# Tuning a nanobody against a DUF6471 protein

The starting design is a nanobody that sets CDR1 and CDR2 against a helix and nearby loops of a DUF6471 domain-containing protein from Betaproteobacteria, while CDR3 reaches toward neighbouring helices. All structures and binding effects here are computed predictions, not laboratory measurements.

Target: MNRSPSKSVLLPQSYEAWELTAKELIETEMMRRNIRYKELSRMLEKVGIEESPGQINRKVNRKRFSAAFLLACLVAMGAKTISLE

Starting binder: EVQLLESGGGEVQPGGSLRLSCAASGFAFSYNAMSWYRQAPGKQREWVSTILVLGIKEYAESVKGRFTISRDNAKNTLYLQMSSLRAEDTAVYYCAKPIDSDASSPGPGELYWGQGTLVTVKP

Computed backbone of the complex, before any changes:
Amino acid sequence: MNRSPSKSVLLPQSYEAWELTAKELIETEMMRRNIRYKELSRMLEKVGIEESPGQINRKVNRKRFSAAFLLACLVAMGAKTISLE
Amino acid sequence: EVQLLESGGGEVQPGGSLRLSCAASGFAFSYNAMSWYRQAPGKQREWVSTILVLGIKEYAESVKGRFTISRDNAKNTLYLQMSSLRAEDTAVYYCAKPIDSDASSPGPGELYWGQGTLVTVKP
Repeated sequence: MNRSPSKSVLLPQSYEAWELTAKELIETEMMRRNIRYKELSRMLEKVGIEESPGQINRKVNRKRFSAAFLLACLVAMGAKTISLE
Repeated sequence: EVQLLESGGGEVQPGGSLRLSCAASGFAFSYNAMSWYRQAPGKQREWVSTILVLGIKEYAESVKGRFTISRDNAKNTLYLQMSSLRAEDTAVYYCAKPIDSDASSPGPGELYWGQGTLVTVKP
């Protein structure tokens, strides 16, 4: 079967593309600052969030984490703004 | 097989411009965030810019306002327009795409890298 069903097309602007974008926002901030999950785990602890590096990795890679988790990660890493352009 | 081939590097005077290209093949280009990195002699490779799947663009502070990342999904090509070049921009520039990471990865997904294209900004 070489034909993709409609849900698996992975088109830009699909819901899956937005889920991937949320993951990409965390990963890009990590890349900008050369932060790994171990460091991010320590940064999250400073803001009262206890997540092991493995827990963070799994959440980020599943792409279905909460908006609050996204905000906490970005703020903990020192992001002041995000661009959505 | 994934292939990333950078081009467009060369020598320029300070204040000059260059446009880098990266021809991509072997994967679904439009479904991948694409990045530029650079490595100056004796330094670690550093992140320059990323364009996300939906076209959101991110830049390292050192290049913001001077570099523009773009992509042409019909041609499977990533671009970096560099303007107002400075000696500190001298580096080998690499095109990169993420490898799908798994739960055992110690950081953001590993990257496939191109061979690089040299940009030299004369002192």

Numbering is sequential along each chain. Binder A33, L52 and V53 gather around target E24, L54 rests against target A17 and W18, and the K57 backbone pairs with target E85. Each variant is built on the best design so far, its parent.

## The central helix

The first variant combines A33L and G107N. A33 lies against target E24, and G107 grazes target R36 and Y37. With these mutations, the binder's predicted hold tightens, and both carry forward. The pose shifts and L33 reaches target M31 as well as E24, while N107 has no stable partner. Better hydrophobic filling is a plausible reason, though neither mutation is tested alone.

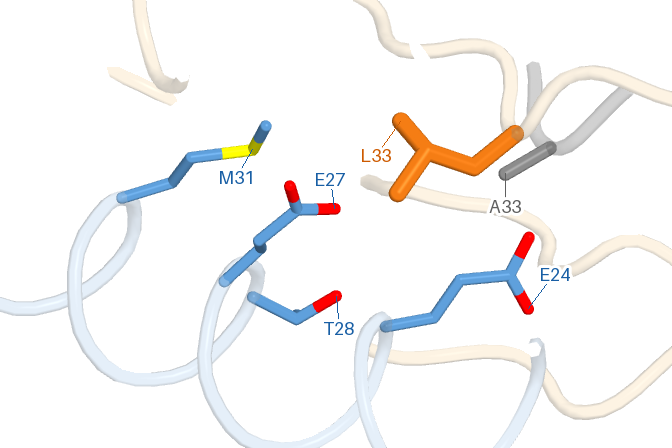
A33L beside target E24, E27, T28 and M31, with the old side chain gray, the new one orange and target residues blue. In every panel, a dashed line is a polar contact in that particular model; the text follows the consensus of the predictions, so the two can differ.

Next come E58Y and S101D. E58 touches target T28 and forms a salt bridge with R32, while S101 has a backbone hydrogen bond with target K23. Under this pair, the modelled interface becomes stronger, and both join the parent. Y58 keeps target T28, lies against S83 and hydrogen bonds to its backbone; D101 bonds with target N61 instead. A ring with a hydrogen-bonding tip may be worth more here than the salt bridge.

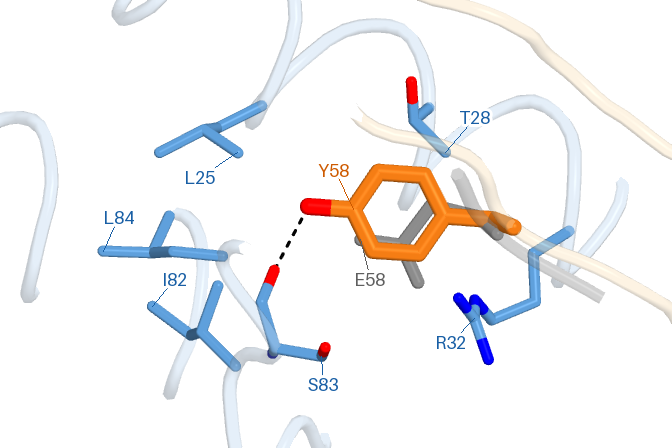
E58Y among target L25, T28, R32 and S83.

L33V and G109Y alter the leucine now touching target E24, E27 and M31, and a glycine skimming target Y37. If they go in, the parent is predicted to remain by far the better binder. In a shifted pose, V33 reaches only target E24. Y109 finds target M30, M31 and N34, apparently without compensating for the shorter valine.

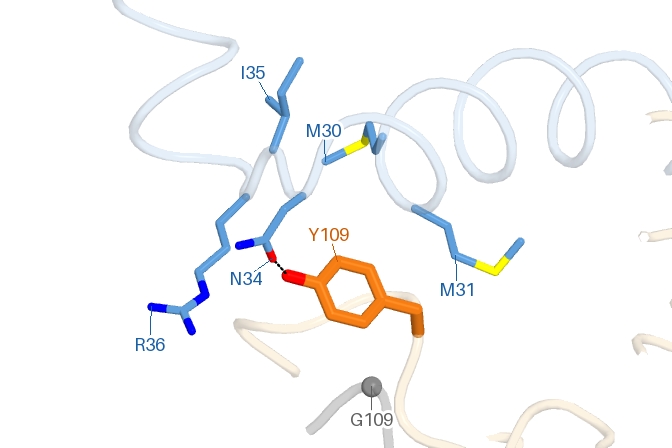
G109Y near target M30, M31 and N34, with the old binder overlaid on the new pose.

L33F, Y58W and D102S change both residues flanking target T28, plus an aspartate with a backbone hydrogen bond to target N57. With these three, the computed grip loosens greatly. F33 adds target T28, W58 adds target L25, and S102 has no lasting contact. The pose moves and binder W47 and T50 lose contacts on the helix, suggesting that the larger rings displace their neighbours.

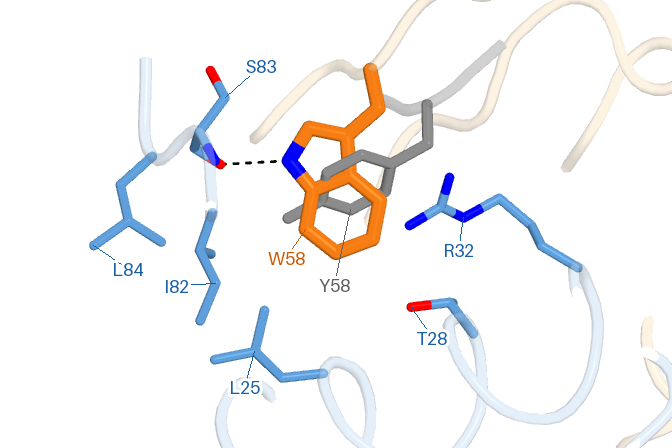
Y58W beside target L25, T28 and S83.

S30W, L33Y and Y58N revisit the same helix contacts and add a serine that brushes target L11. Under this set, the interface is expected to become much weaker. W30 meets target L11 and Y33 stays on the helix, but N58 only skims target R32 and S83. Binder W47 and T50 again lose contacts, so crowding at 33 may compound the missing ring at 58.

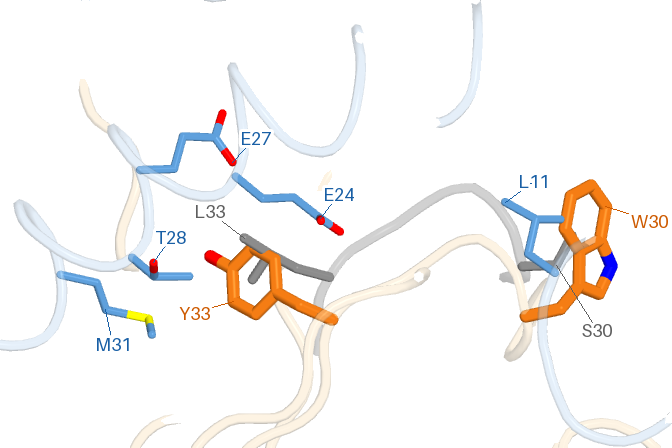
L33Y and S30W with target L11, E24, T28 and M31.

## The target's N-terminal region and the CDR3 edge

L54S and S105G replace a leucine nestled among target L11, Q13, A17 and W18, and a serine with no consistent partner. If both go ahead, the parent stays the better predicted binder. S54 touches only target P12, G105 stays unengaged, and binder Y31 and V53 lose target L11. The leucine probably organizes a small hydrophobic cluster.

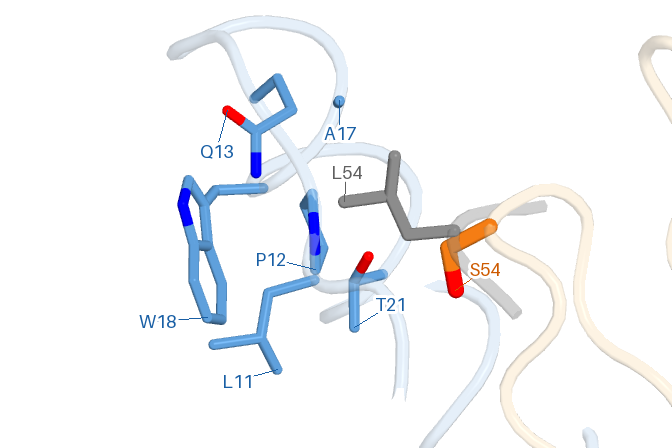
L54S near target L11, P12, A17 and W18.

D102Y and A103Y act where CDR3 bonds to target N57 and touches target G54. With the two tyrosines, the modelled hold loosens. Neither ring settles on the target, so the loop seems to give up its contacts for bulk it cannot use.

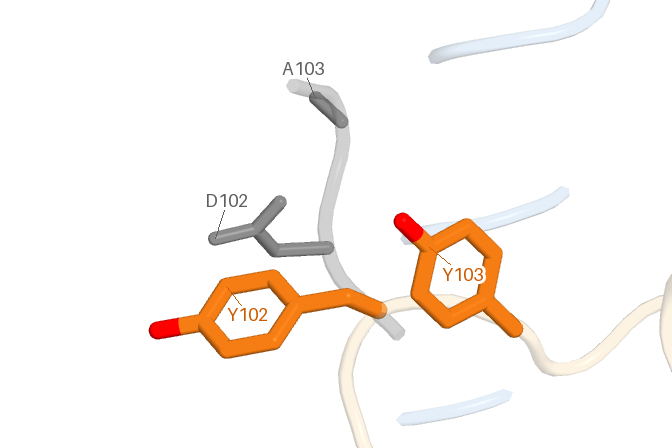
D102Y and A103Y, with the old binder overlaid on the new pose and no target residue near enough to draw.

## The helix and the target's C-terminal tail

L33M, I56L and Y58P involve the leucine on target M31, the isoleucine on target L84 and E85, and the tyrosine on target T28 and S83. Under these mutations, the predicted interface weakens sharply. M33 and L56 keep their predecessors' partners, whereas P58 retains only target T28. That points toward the proline, which lacks the hydroxyl and constrains the backbone, without isolating it.

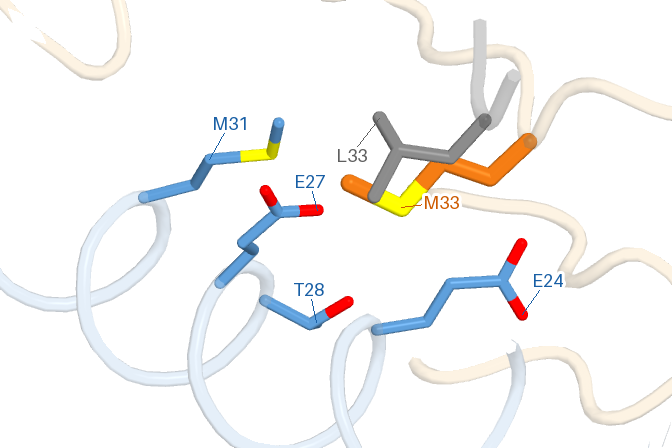
L33M against target E24, E27, T28 and M31.

L33K, I56P and A103P change contacts with the target's helix, tail and G54, respectively. If they are made, the parent is expected to bind far better. The variant has no reliable placement, so there are no contacts to interpret. A charge beside target M31 or either rigid proline could be responsible.

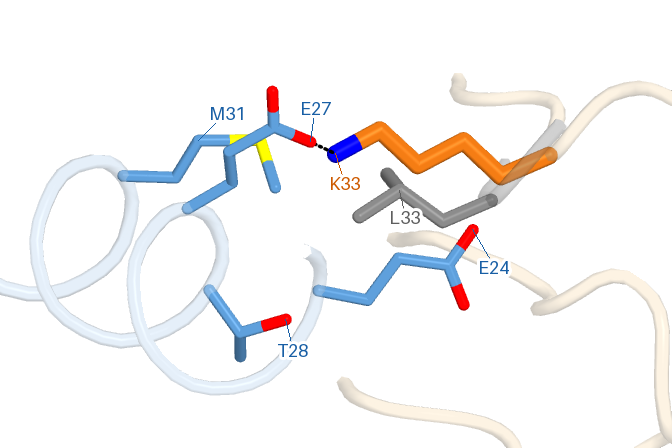
L33K with target E24, E27, T28 and M31.

## CDR2 and its surroundings

L54H and L111F replace the leucine by target A17 and W18, and another on target M31. With this pair, the computed hold becomes much looser. F111 keeps target M31, but H54 touches only target P12 and A17. As with serine, binder Y31 and V53 lose target L11, which suggests that polar groups suit this cluster poorly.

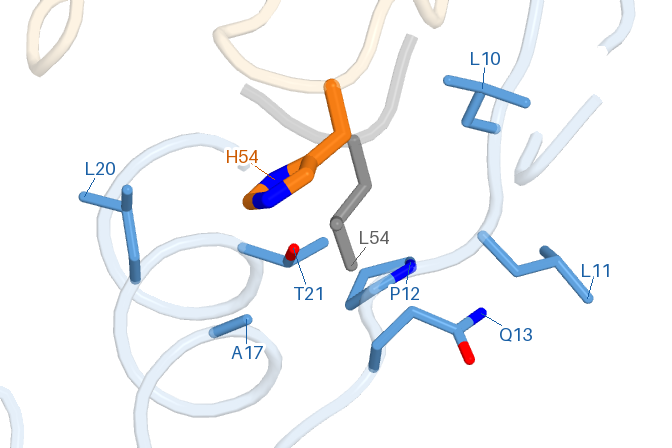
L54H among target L11, P12, Q13 and A17.

Y31R and L52R change residues resting on target L11 and E24, respectively. Under the two arginines, the modelled interface becomes far weaker. R31 forms a salt bridge with target E16, and R52 with target E24. However, R31 also approaches the like charge of target K63, the pose shifts, and binder T50, V53 and L54 each lose a contact. The charge pairs seemingly fail to repay the disturbed packing.

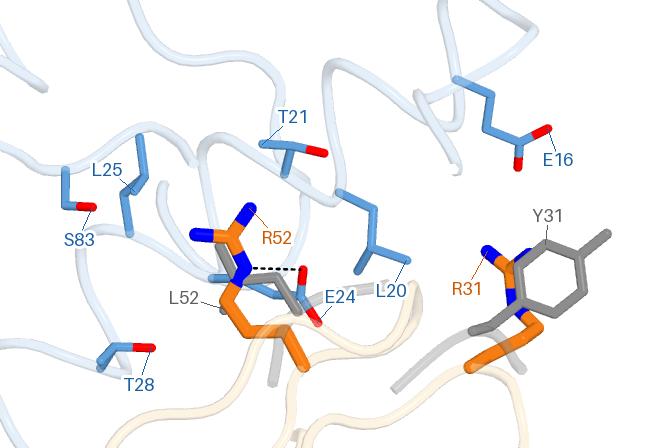
L52R and Y31R near target E16, L20, E24 and T28.

L52Y and Y58F alter the contact with target E24 and the hydrogen bond to target S83. If both go in, the parent keeps a large predicted advantage. No dependable binding mode emerges. A ring may not fit at 52, and phenylalanine lacks the hydroxyl at 58, but the effects cannot be separated.

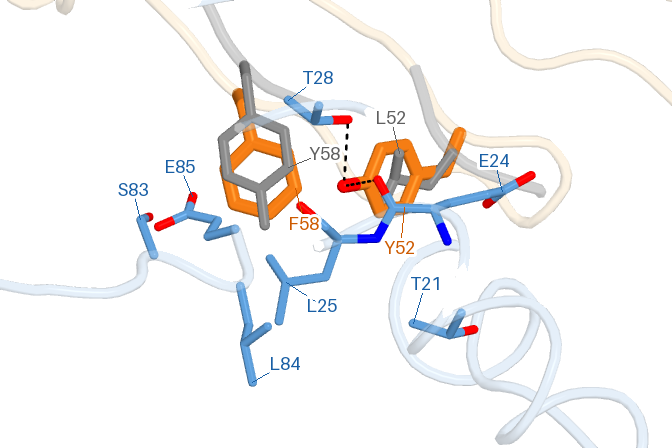
Y58F and L52Y with target E24, L25, T28 and S83.

L52I and Y58R swap the same residues on target E24, T28 and S83. With these, the expected hold loosens drastically, and the placement is again uncertain. Arginine may be a poor substitute for a ring so near the positive target R32.

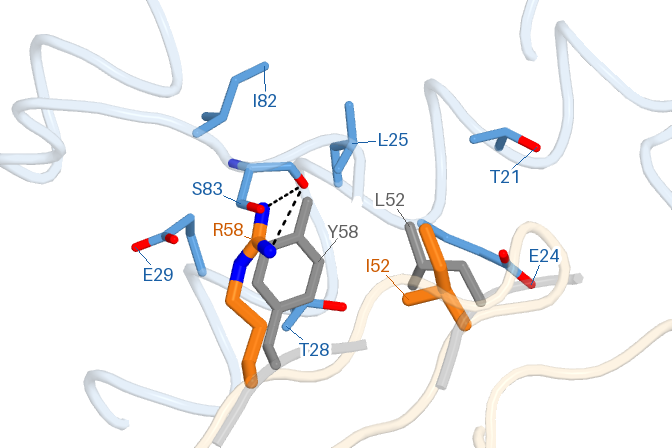
Y58R and L52I with target E24, T28, E29 and S83.

L52I then appears with A103H, changing contacts with target E24 and G54. Under this combination, the predicted interface becomes weaker. I52 keeps target E24, H103 grazes target N57 and R58, and binder L54 loses target A17. Isoleucine's different branching may nudge CDR2, and the smaller setback suggests that Y58R added to the previous one.

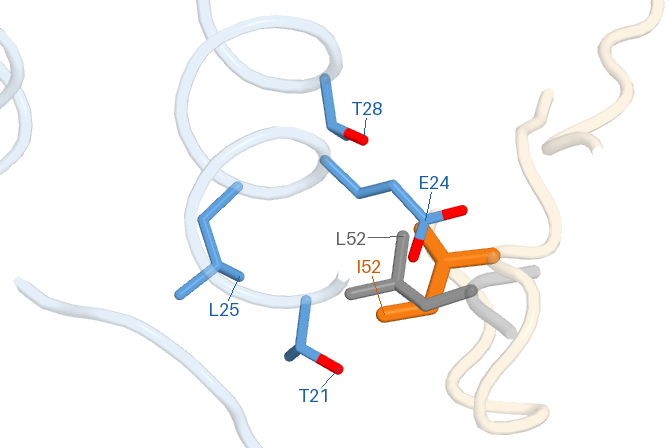
L52I beside target T21, E24, L25 and T28.

L52H, L54K and G109Y replace the leucines on target E24 and W18, and the glycine near target Y37. If all three proceed, the parent is computed to bind much better. The variant cannot be placed with confidence, though losing two hydrophobic CDR2 side chains is a reasonable suspect.

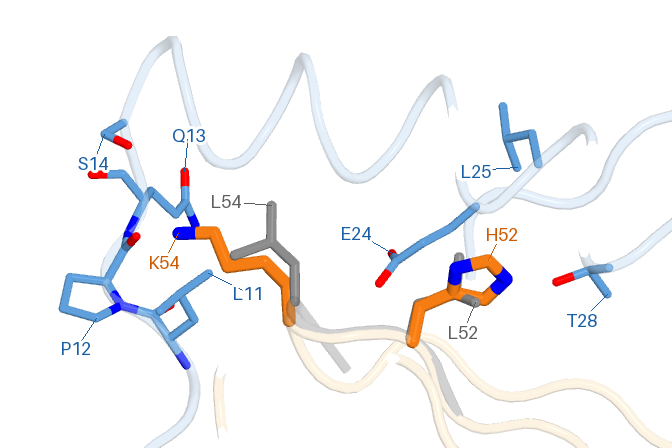
L54K and L52H near target L11, Q13 and E24, with the variant overlaid on the earlier design's pose.

## Backbone contacts along CDR2 and CDR3

K57T, D102S and S105G change a lysine now only brushing target E85, the aspartate bonded to target N57, and an unengaged serine. With these mutations, the predicted hold tightens, and all three carry forward. T57 pairs backbones with target E85, as binder N73 does with target V9. S102 and G105 make only glancing contact, but binder S104 gains target R36 and Y58 gains target L25. Threonine favors extended strands and glycine may let CDR3 resettle. Both CDR3 mutations appeared earlier in losing variants, so context may matter.

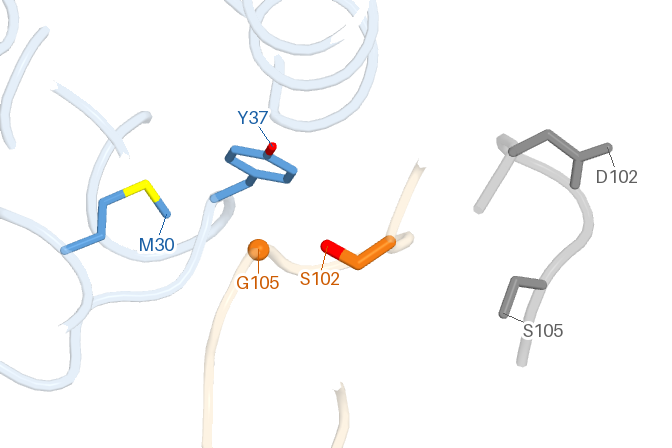
D102S and S105G near target M30 and Y37, with the old binder overlaid on the new pose.

Y58F, S102D and P106L affect the tyrosine bonded to target S83, a serine skimming target N57, and a proline now on target E27, M30 and M31. Under this set, the modelled interface weakens greatly. F58 keeps target L25 and T28 but loses S83, D102 remains peripheral, and L106 disengages. Binder S104 also loses target R36 and Y37, so both the hydroxyl and the proline's shaping of the loop may matter.

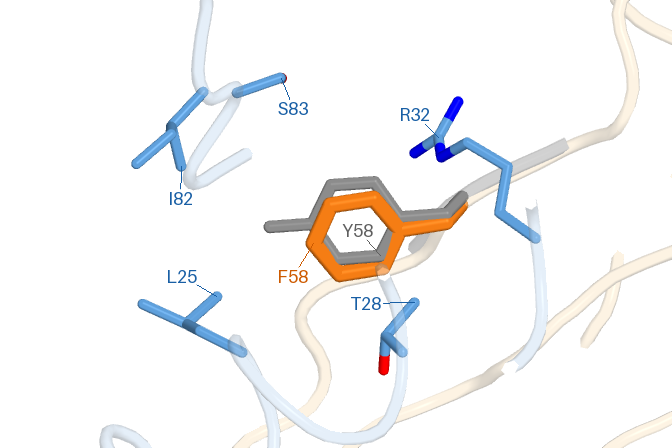
Y58F beside target L25, T28 and S83.

S35D and T57S replace a serine at the edge of target M31 and the threonine paired with target E85. If they go ahead, the parent is predicted to be much the better binder. No trustworthy pose results. Burying an aspartate near methionine could be costly, and serine may support the strand less well.

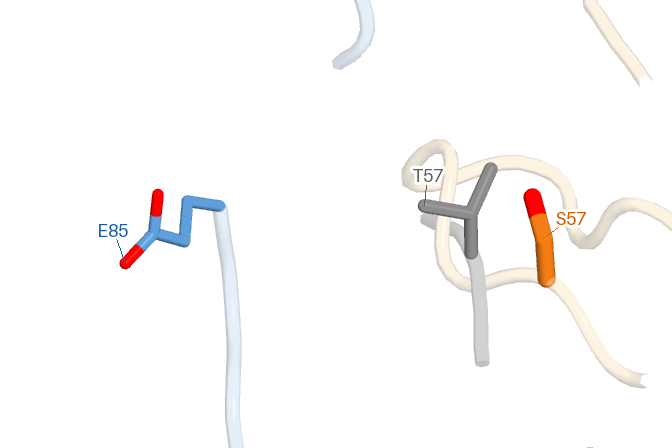
T57S with target E85.

## The whole interface

The best design carries A33L, K57T, E58Y, S101D, D102S, S105G and G107N. It has a confidently modelled interface and is predicted to bind far better than the start.

Final binder: EVQLLESGGGEVQPGGSLRLSCAASGFAFSYNLMSWYRQAPGKQREWVSTILVLGITYYAESVKGRFTISRDNAKNTLYLQMSSLRAEDTAVYYCAKPIDDSASGPNPGELYWGQGTLVTVKP

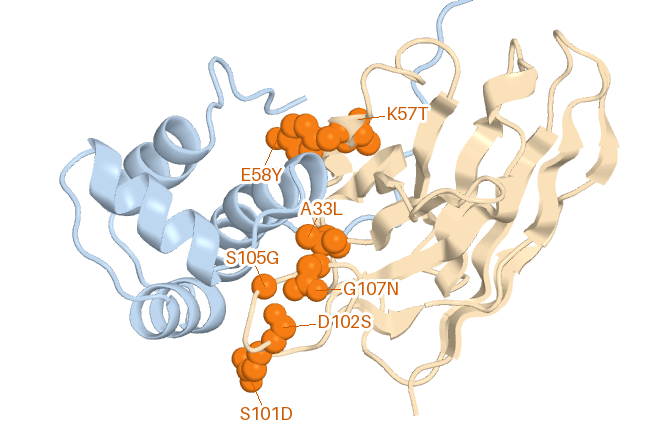
The final complex, with the target pale blue, the binder pale orange and side chains that differ from the start as orange spheres.

Because the mutations come in groups, preferences at single positions are inferences. The predictions favor medium-sized hydrophobic side chains along the helix: L33 on target E24 and M31, L52 on target E24, and L54 among target L11, A17 and W18. At the tail, they favor a strand-forming T57 paired with target E85, and tyrosine at 58, whose ring covers target L25 and T28 while its hydroxyl reaches the S83 backbone. In CDR3, they favor small residues from 102 to 105 and proline at 106.

Variants fare worse in the predictions with aromatic or shorter side chains in place of L33, polar ones at 54, any tested replacement of L52 or Y58, or bulky additions to CDR3. New charges in the packed core also look best avoided, even where a salt bridge is on offer.